# Mutating a nanobody against a VOC family protein

The target is a VOC family protein from Bacillota.

Target sequence: MFLYELMLYVDEPRRVAEFWKKNFGFLENVTEEGGLFKIELRPHQLAETKIILFERAIIAELEPELDLATPSLLFAVPKGELDALYEKVKANGEVVNPPMTTPDGMRVFNFADPEGRYFAVREME

Starting nanobody, numbered sequentially: QVQLQESGGGLVAAGGSLRLSCAASGNLLGVNTYGWYRQAPGKERELVASISSEGITNYADSVKGRFTISRDNAKNTVYLAMASLKPEDTAVYYCAAWRPLLWGQQSKDPKGTGYWGQGTQVTVSS

The two are predicted to dock like this:
């Protein structure tokens, strides 16, 4: 299990991206779809963990239930390991939902820690 | 935010046909992928068919060759044409819409960043 994405909700994604690139040499990748965009930042080409920048004002409108003051964390597990992890978390903690297949074929479930913080975990392809 | 309204469900004899419709409204920014899911009594909700903004489709094996998903982007409407219906197809059918770019954001809402209709009942009699 590893941290796959750390999502930040920022006022000016391009300005924040330039800060990471200029000061720390991060690599940038911009993805656009349907009028939305995100900026992916990695410390180097082989890094498995990405920082994701979203524009706060847009996300606030689209996802009013999301706490934008804290980063969102997406974890990942190897292919074939998600169901066993789900059963373990269900037996010992709080699950929000059983594993769900998105329309794009990604398998994911959400859970809460003992203090009510929410997290997501996906299965790698 | 995004509202989905299903229609076209009902009672039909085995071997018959139905066409489900799903009209999307609200803030559709980044909403590029639609799907039909179904849930039979006592079972988990399963993906039946999906369609991307570019028209790429996927189907569950149990419905391939019998069901066709399509979309009308001008009307923001998605359709599920169901033919050769079997009693096993009896379920509540849900329309769903997603913003693919926003996958993986943490939430207490099991839809993640997706939206769901209230469902339409399809009953196939023998």
């Amino acid at each position: 299990m590893f941290l796959y994405e750390l999502m930040l909700y920022v006022d000016e994604p391009r300005r924040v991206a330039e800060f990471w690139k200029k000061n720390f040499g991060f690599l940038e990748n911009v993805t656009e779809e349907g009028g939305l965009f995100k900026i992916e930042l990695r410390p180097h080409q082989l890094a498995e963990t990405k920082i994701i920048l979203f524009e706060r004002a847009i996300i606030a409108e689209l996802e009013p239930e999301l706490d934008l003051a804290t980063p969102s964390l997406l974890f990942a597990v190897p292919k074939g390991e998600l169901d066993a992890l789900y059963e373990k978390v269900k037996a010992n903690g709080e699950v929000v939902n059983p594993p769900m297949t998105t329309p794009d074929g990604m398998r994911v479930f959400n859970f809460a820690d003992p203090e009510g913080r929410y997290f997501a975990v996906r299965e790698m392809e | 935010q995004v509202q989905l309204q299903e229609s076209g469900g009902g009672l039909v004899a085995a071997g018959g046909s139905l066409r489900l419709s799903c009209a999307a409204s609200g803030n559709l920014l980044g909403v590029n992928t639609y799907g039909w899911y179904r849930q039979a009594p006592g079972k988990e909700r399963e993906l039946v068919a999906s369609i991307s903004s570019e028209g790429i489709t996927n189907y569950a094996d149990s419905v391939k060759g019998r069901f066709t998903i399509s979309r009308d982007n001008a009307k923001n409407t998605v359709y599920l044409a169901m033919a050769s219906l079997k009693p096993e197809d009896t379920a509540v059918y849900y329309c769903a819409a997603w913003r693919p770019l926003l996958w993986g954001q943490q939430s207490k809402d099991p839809k993640g960043t997706g939206y769901w209709g209230q469902g339409t009942q399809v009953t196939v009699s023998s």

All structures and binding outcomes here are computed predictions, not measurements.

## Step 1: Leu29Val, Leu102Ile

Q: In the starting parent, CDR1 Leu29 touches target Gly35 and Leu36, and CDR3 Leu102 touches target Leu36, Phe54 and Ile59. What do these mutations do?

A: No change in binding is expected, so the parent stays. Ile102 keeps all three contacts and Val29 keeps Leu36, as suits similar hydrophobic side chains.

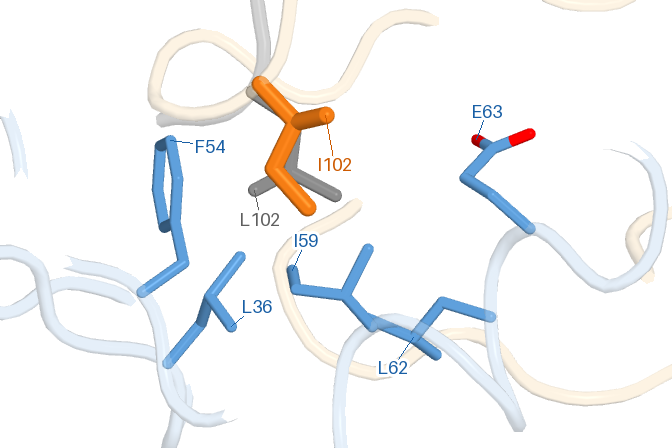
Leu102Ile (old side chain gray, new orange) with target Leu36, Phe54 and Ile59 (blue). Only one of the repeated predictions is pictured each time, with dashes for its possible hydrogen bonds; the text goes by what most predictions agree on, which may be fewer bonds.

## Step 2: Asn58Ser, Leu102Trp, Gly104Ile

Q: Binder Leu102 occupies that hydrophobic patch, while CDR2 Asn58 and CDR3 Gly104 only graze the target. What follows from mutating all three?

A: The set is expected to be neutral. Ser58 and Trp102 make no lasting contact, but Ile104 meets target Leu66 and Ser72, perhaps compensating.

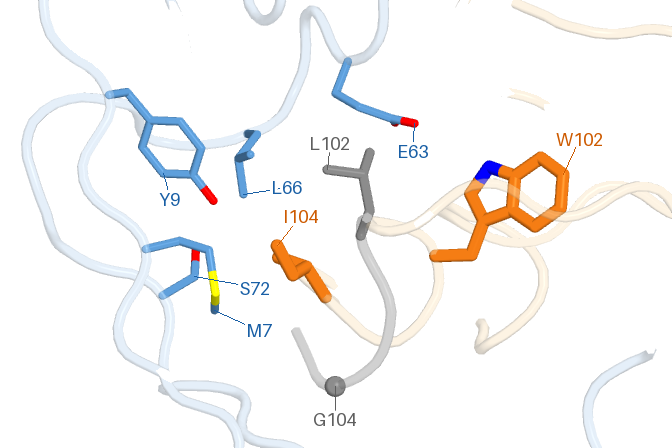
Leu102Trp and Gly104Ile near target Leu66 and Ser72, with the parent overlaid on the new pose.

## Step 3: Gly30Leu, Ser50Ile, Leu102Trp

Q: Binder Gly30 and Ser50 hydrogen-bond to the backbone of target Gly34 and Pro103, respectively. What if both grow, along with binder Leu102?

A: This is expected to hurt greatly, and no reliable pose emerges. Trp102 is tolerated in step 2, so crowding at 30 or 50 is a plausible cause.

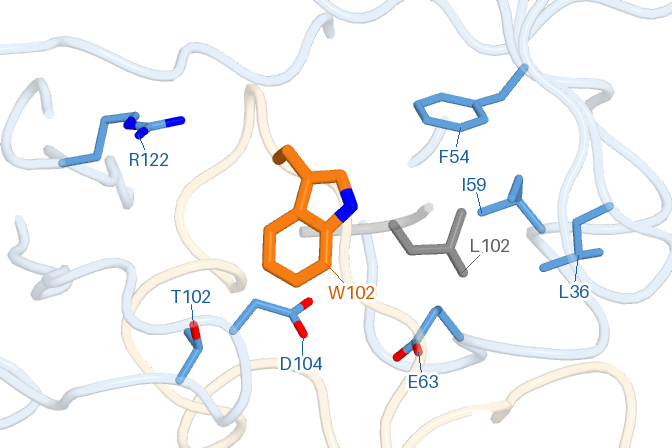
Leu102Trp overlaid on the parent's pose, near target Leu36, Phe54 and Ile59.

## Step 4: Asn32Met, Trp103Tyr

Q: CDR1 Asn32 hydrogen-bonds to target Glu33, and CDR3 Trp103 rests on target Thr102 and Met106. How do their replacements fare?

A: Predicted binding holds level. Met32 moves to target Leu62 and Tyr103 lies along target Thr102 to Asp104, apparently an even trade.

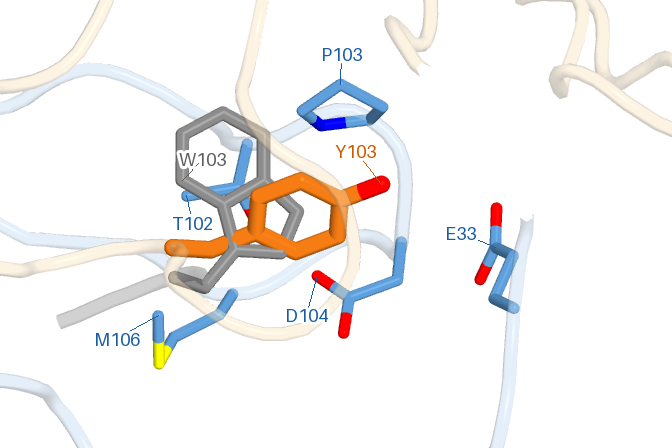
Trp103Tyr with target Thr102, Pro103 and Asp104.

## Step 5: Trp98Met, Leu101Phe, Gln105Phe

Q: In CDR3, Trp98 touches target Pro103, Leu101 lies among target Thr31, Glu33 and Leu36 to Lys38, and Gln105 hydrogen-bonds to target Tyr9. What happens when these change?

A: No net effect is expected. Phe101 adds target Glu32 and Phe54, while Phe105 exchanges Tyr9 for a backbone bond to target Asn110. Gains and losses may cancel.

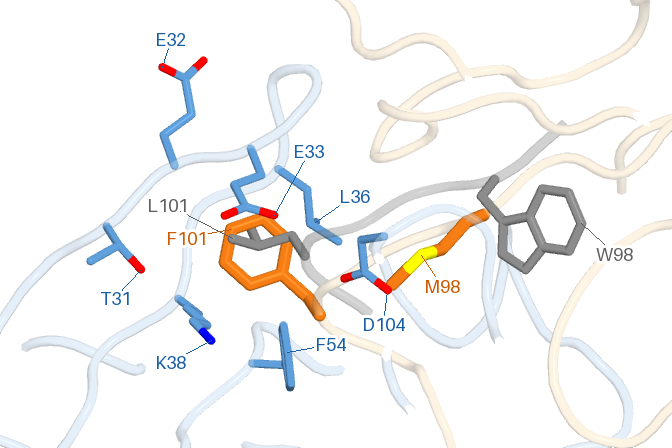
Leu101Phe and Trp98Met with target Glu32, Phe54 and Asp104.

## Step 6: Asn27Arg, Leu102Tyr

Q: CDR1 Asn27 skims target Glu61 and Leu62, and binder Leu102 sits against target Phe54. What do larger, polar side chains do?

A: They are expected to hurt. Arg27 bonds to the Glu61 backbone and Tyr102 keeps the hydrophobic patch, but binder Gln106 and Lys108 lose target Tyr118. The loop may be displaced.

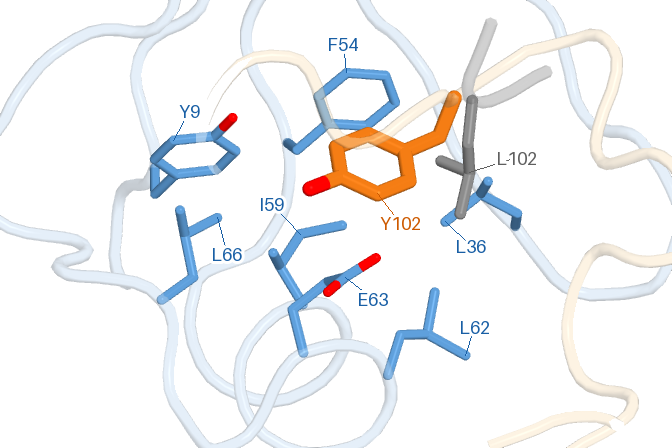
Leu102Tyr with target Leu36, Phe54, Ile59 and Glu63.

## Step 7: Arg99Gln, Leu102Gly, Gly104Arg

Q: Binder Arg99 leans on target Leu62, Leu102 covers the hydrophobic patch, and Gly104 hardly reaches the target. How does this trio of mutations compare?

A: It is expected to neither help nor hurt. Gln99 and Gly102 lose steady contact, and Arg104 only brushes target Asn110. Binder Arg99 and Leu102 thus seem dispensable in this parent.

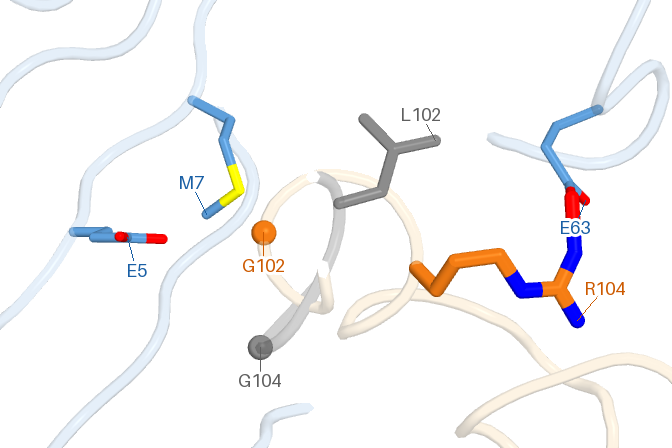
Gly104Arg and Leu102Gly near target Glu5, Met7 and Glu63, with the parent overlaid on the new pose.

## Step 8: Trp98Met, Arg99Leu, Gln105Tyr

Q: Binder Trp98, Arg99 and Gln105 touch target Pro103, Leu62 and Tyr9, respectively. What does this combination do?

A: It is expected to hurt. Met98 and Leu99 keep their partners, while Tyr105 leaves Tyr9, bonds to target Glu5 and touches Met7, Phe54 and Leu74. These contacts do not explain the decline.

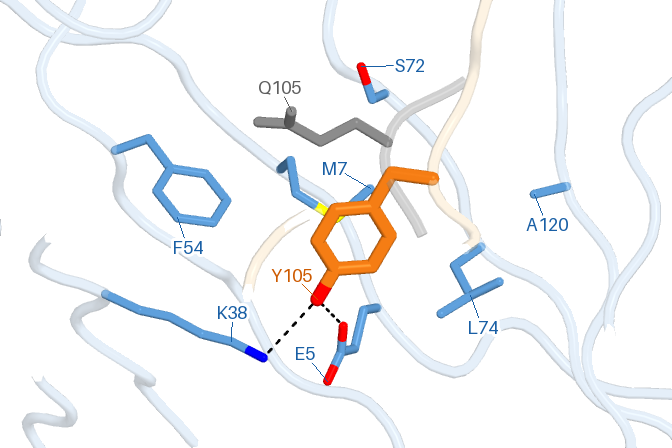
Gln105Tyr with target Glu5, Met7, Phe54 and Leu74.

## Step 9: Thr33Ser, Arg99Leu, Ser107Gly

Q: Binder Thr33 meets target Pro103, Arg99 meets target Leu62, and Ser107 grazes target Tyr118. What if each shrinks?

A: The prediction is essentially unchanged. Ser33 loosens from Pro103 and Gly107 stays marginal, while Leu99 adds target Glu63, possibly offsetting the loss.

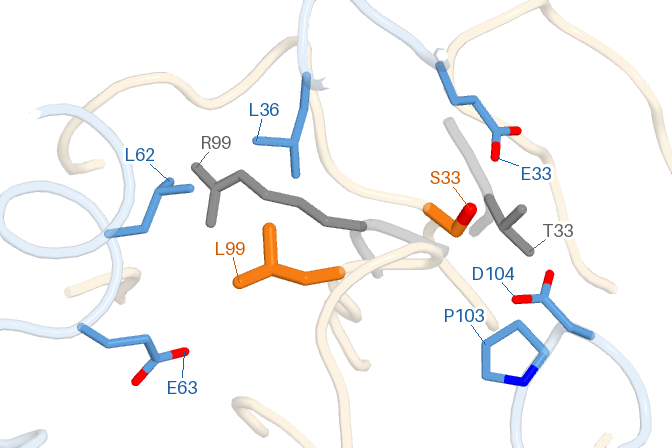
Arg99Leu and Thr33Ser with target Leu62, Glu63 and Pro103.

## Step 10: Gln105Ser, Gln106Asn

Q: Binder Gln105 bonds to target Tyr9, and Gln106 to the backbone of target Pro71. Does their length matter?

A: Shortening them is expected to be neutral. Ser105 retains only target Leu66, but Asn106 bonds to target Ser72 and Tyr118, perhaps replacing the lost hydrogen bonds.

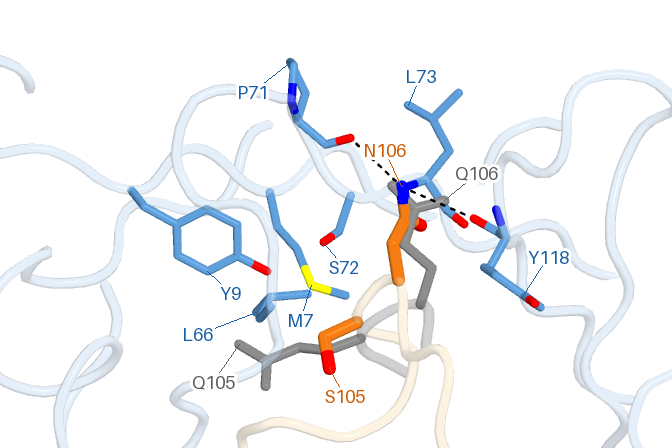
Gln106Asn and Gln105Ser with target Leu66, Ser72 and Tyr118.

## Step 11: Asn32Asp, Arg99Asp

Q: Binder Asn32 bonds to target Glu33, and Arg99 lies against target Leu62. How do two aspartates fare?

A: The pair is expected to hurt. Asp32 sits near the like-charged Glu33, and Asp99 makes little contact. Repulsion is a likely cause, though neither mutation is tested alone.

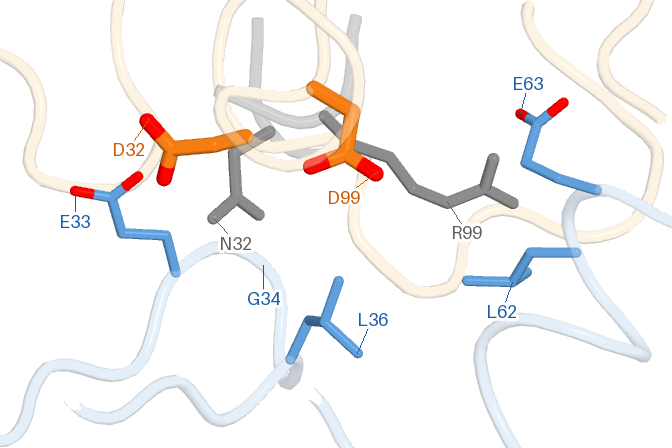
Asn32Asp and Arg99Asp with target Glu33, Leu62 and Glu63.

## Step 12: Ser50Val, Pro100Arg

Q: Binder Ser50 bonds to the backbone of target Pro103, and Pro100 touches target Glu33. What comes of replacing them?

A: Expected binding stays about the same. Val50 touches Pro103 without the hydrogen bond, and Arg100 forms a salt bridge with Glu33, which may balance it.

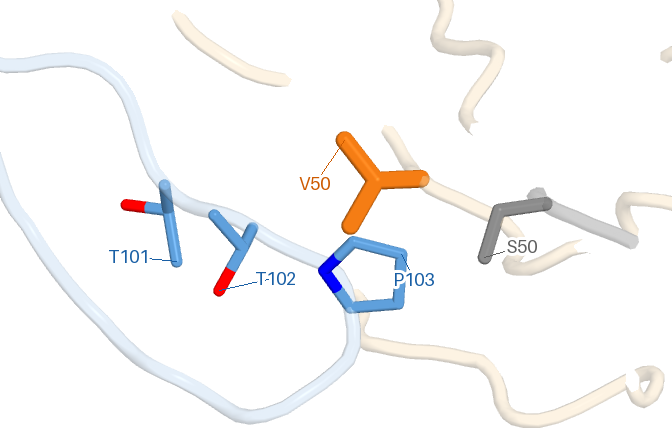
Ser50Val with target Thr101, Thr102 and Pro103.

## Step 13: Asn32Ser, Leu101Phe

Q: Binder Asn32 and Leu101 both contact target Glu33. What if one becomes smaller and the other aromatic?

A: This is expected to help, and the variant becomes the parent. Ser32 keeps the Glu33 hydrogen bond, while Phe101 keeps leucine's contacts and adds target Glu32 and Phe54. The ring probably fills the site better, but step 5 includes it without gain, so credit belongs to the pair.

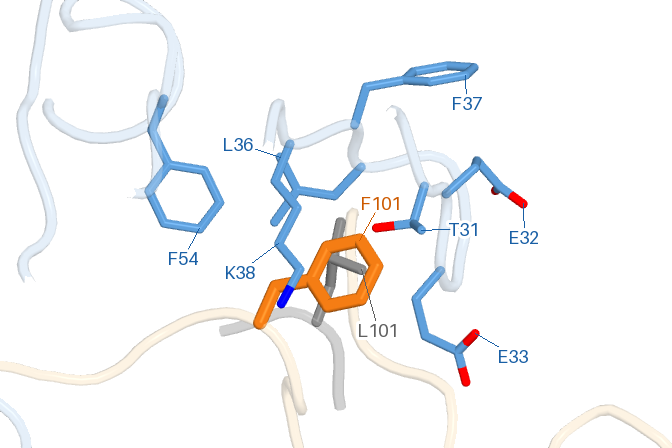
Leu101Phe with target Glu32, Glu33, Leu36 and Phe54.

## Step 14: Phe101His, Leu102Met, Lys108Tyr

Q: Binder Phe101 and Leu102 share target Leu36 and Phe54, while Lys108 now only skims target Glu65 and Tyr118. What do these mutations bring?

A: They are expected to hurt. His101 holds only target Phe54 and Ile59, Met102 and Tyr108 scarcely engage, and binder Ser32 loses its hydrogen bond. Poorer hydrophobic coverage may be responsible.

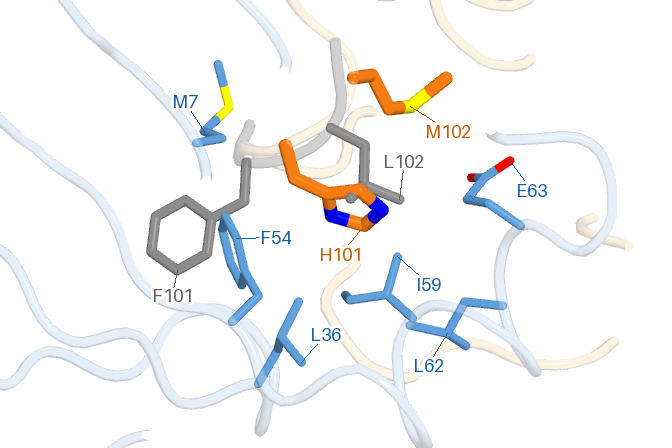
Phe101His and Leu102Met near target Phe54 and Ile59, with the parent overlaid on the new pose.

## Step 15: Trp103Arg, Gln105Val

Q: In this parent, Trp103 touches target Leu74, Met106 and Val108, and Gln105 brushes target Leu66. How do arginine and valine compare?

A: No difference is expected, and neither is kept. Arg103 bonds to target Thr102 and pairs with Asp104, while Val105 rests on Leu66. Polar contacts may offset the lost packing.

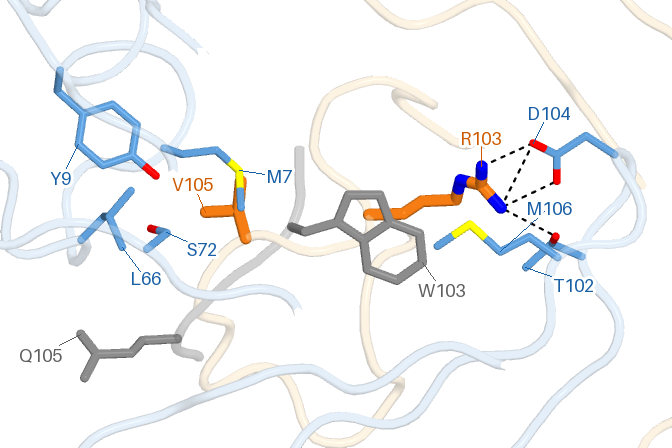
Trp103Arg and Gln105Val near target Leu66, Thr102 and Asp104, with the parent overlaid on the new pose.

## Step 16: Trp103Arg, Lys108Pro, Asp109Lys

Q: Binder Trp103 lies against target Leu74, Met106 and Val108, while Lys108 and Asp109 graze target Tyr118 and Val96, respectively. What results from changing all three?

A: The set is expected to help greatly and is carried forward. Arg103 forms salt bridges with target Glu5 and Glu33, despite nearby target Lys38. Pro108 meets target Leu66, and Lys109 pairs with target Glu94, although binder Ser32 leaves Glu33. Charge matching and a loop reshaped by proline probably cooperate, since Arg103 sits elsewhere in step 15, with no gain.

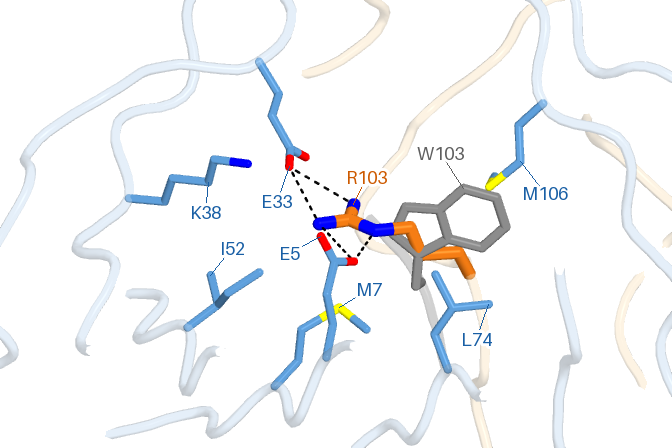
Trp103Arg with target Glu5, Met7, Glu33, Lys38 and Leu74.

## What this target wants

The best design carries Asn32Ser, Leu101Phe, Trp103Arg, Lys108Pro and Asp109Lys. It is predicted to bind far better than the start, with a confidently modelled interface.

Its sequence: QVQLQESGGGLVAAGGSLRLSCAASGNLLGVSTYGWYRQAPGKERELVASISSEGITNYADSVKGRFTISRDNAKNTVYLAMASLKPEDTAVYYCAAWRPFLRGQQSPKPKGTGYWGQGTQVTVSS

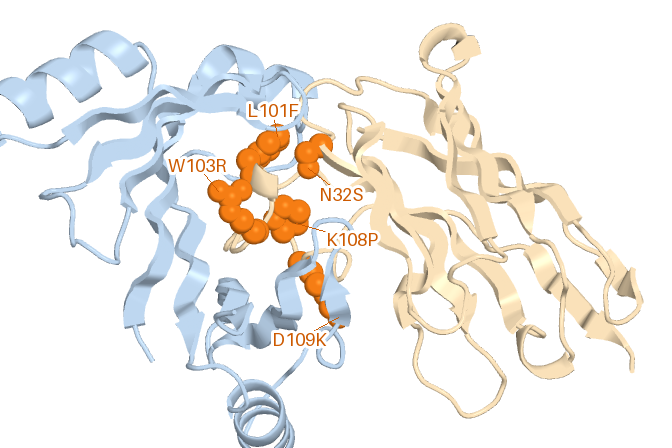
The whole complex, with the target pale blue, the binder pale orange and mutated side chains as orange spheres.

The predictions favor a CDR3 that combines hydrophobic packing with well-placed positive charge. That means phenylalanine at 101 against target Leu36, Phe54 and Ile59, arginine at 103 reaching target Glu5 and Glu33, proline at 108 on target Leu66, and lysine at 109 by target Glu94. These gains come in combinations, with serine at binder position 32, so the residues are best kept together.

Around them, binder Tyr37, Leu47, Ser50 and Trp98 surround target Pro103, and binder Gly30 bonds to the backbone of target Gly34. Binder positions 99, 102 and 105 accept varied side chains, although tyrosine at 102 or 105 appears only in poorer variants.

The predictions also disfavor paired acids at binder positions 32 and 99, combined bulk at 30, 50 and 102, and changes that pull both 101 and 102 off target Leu36.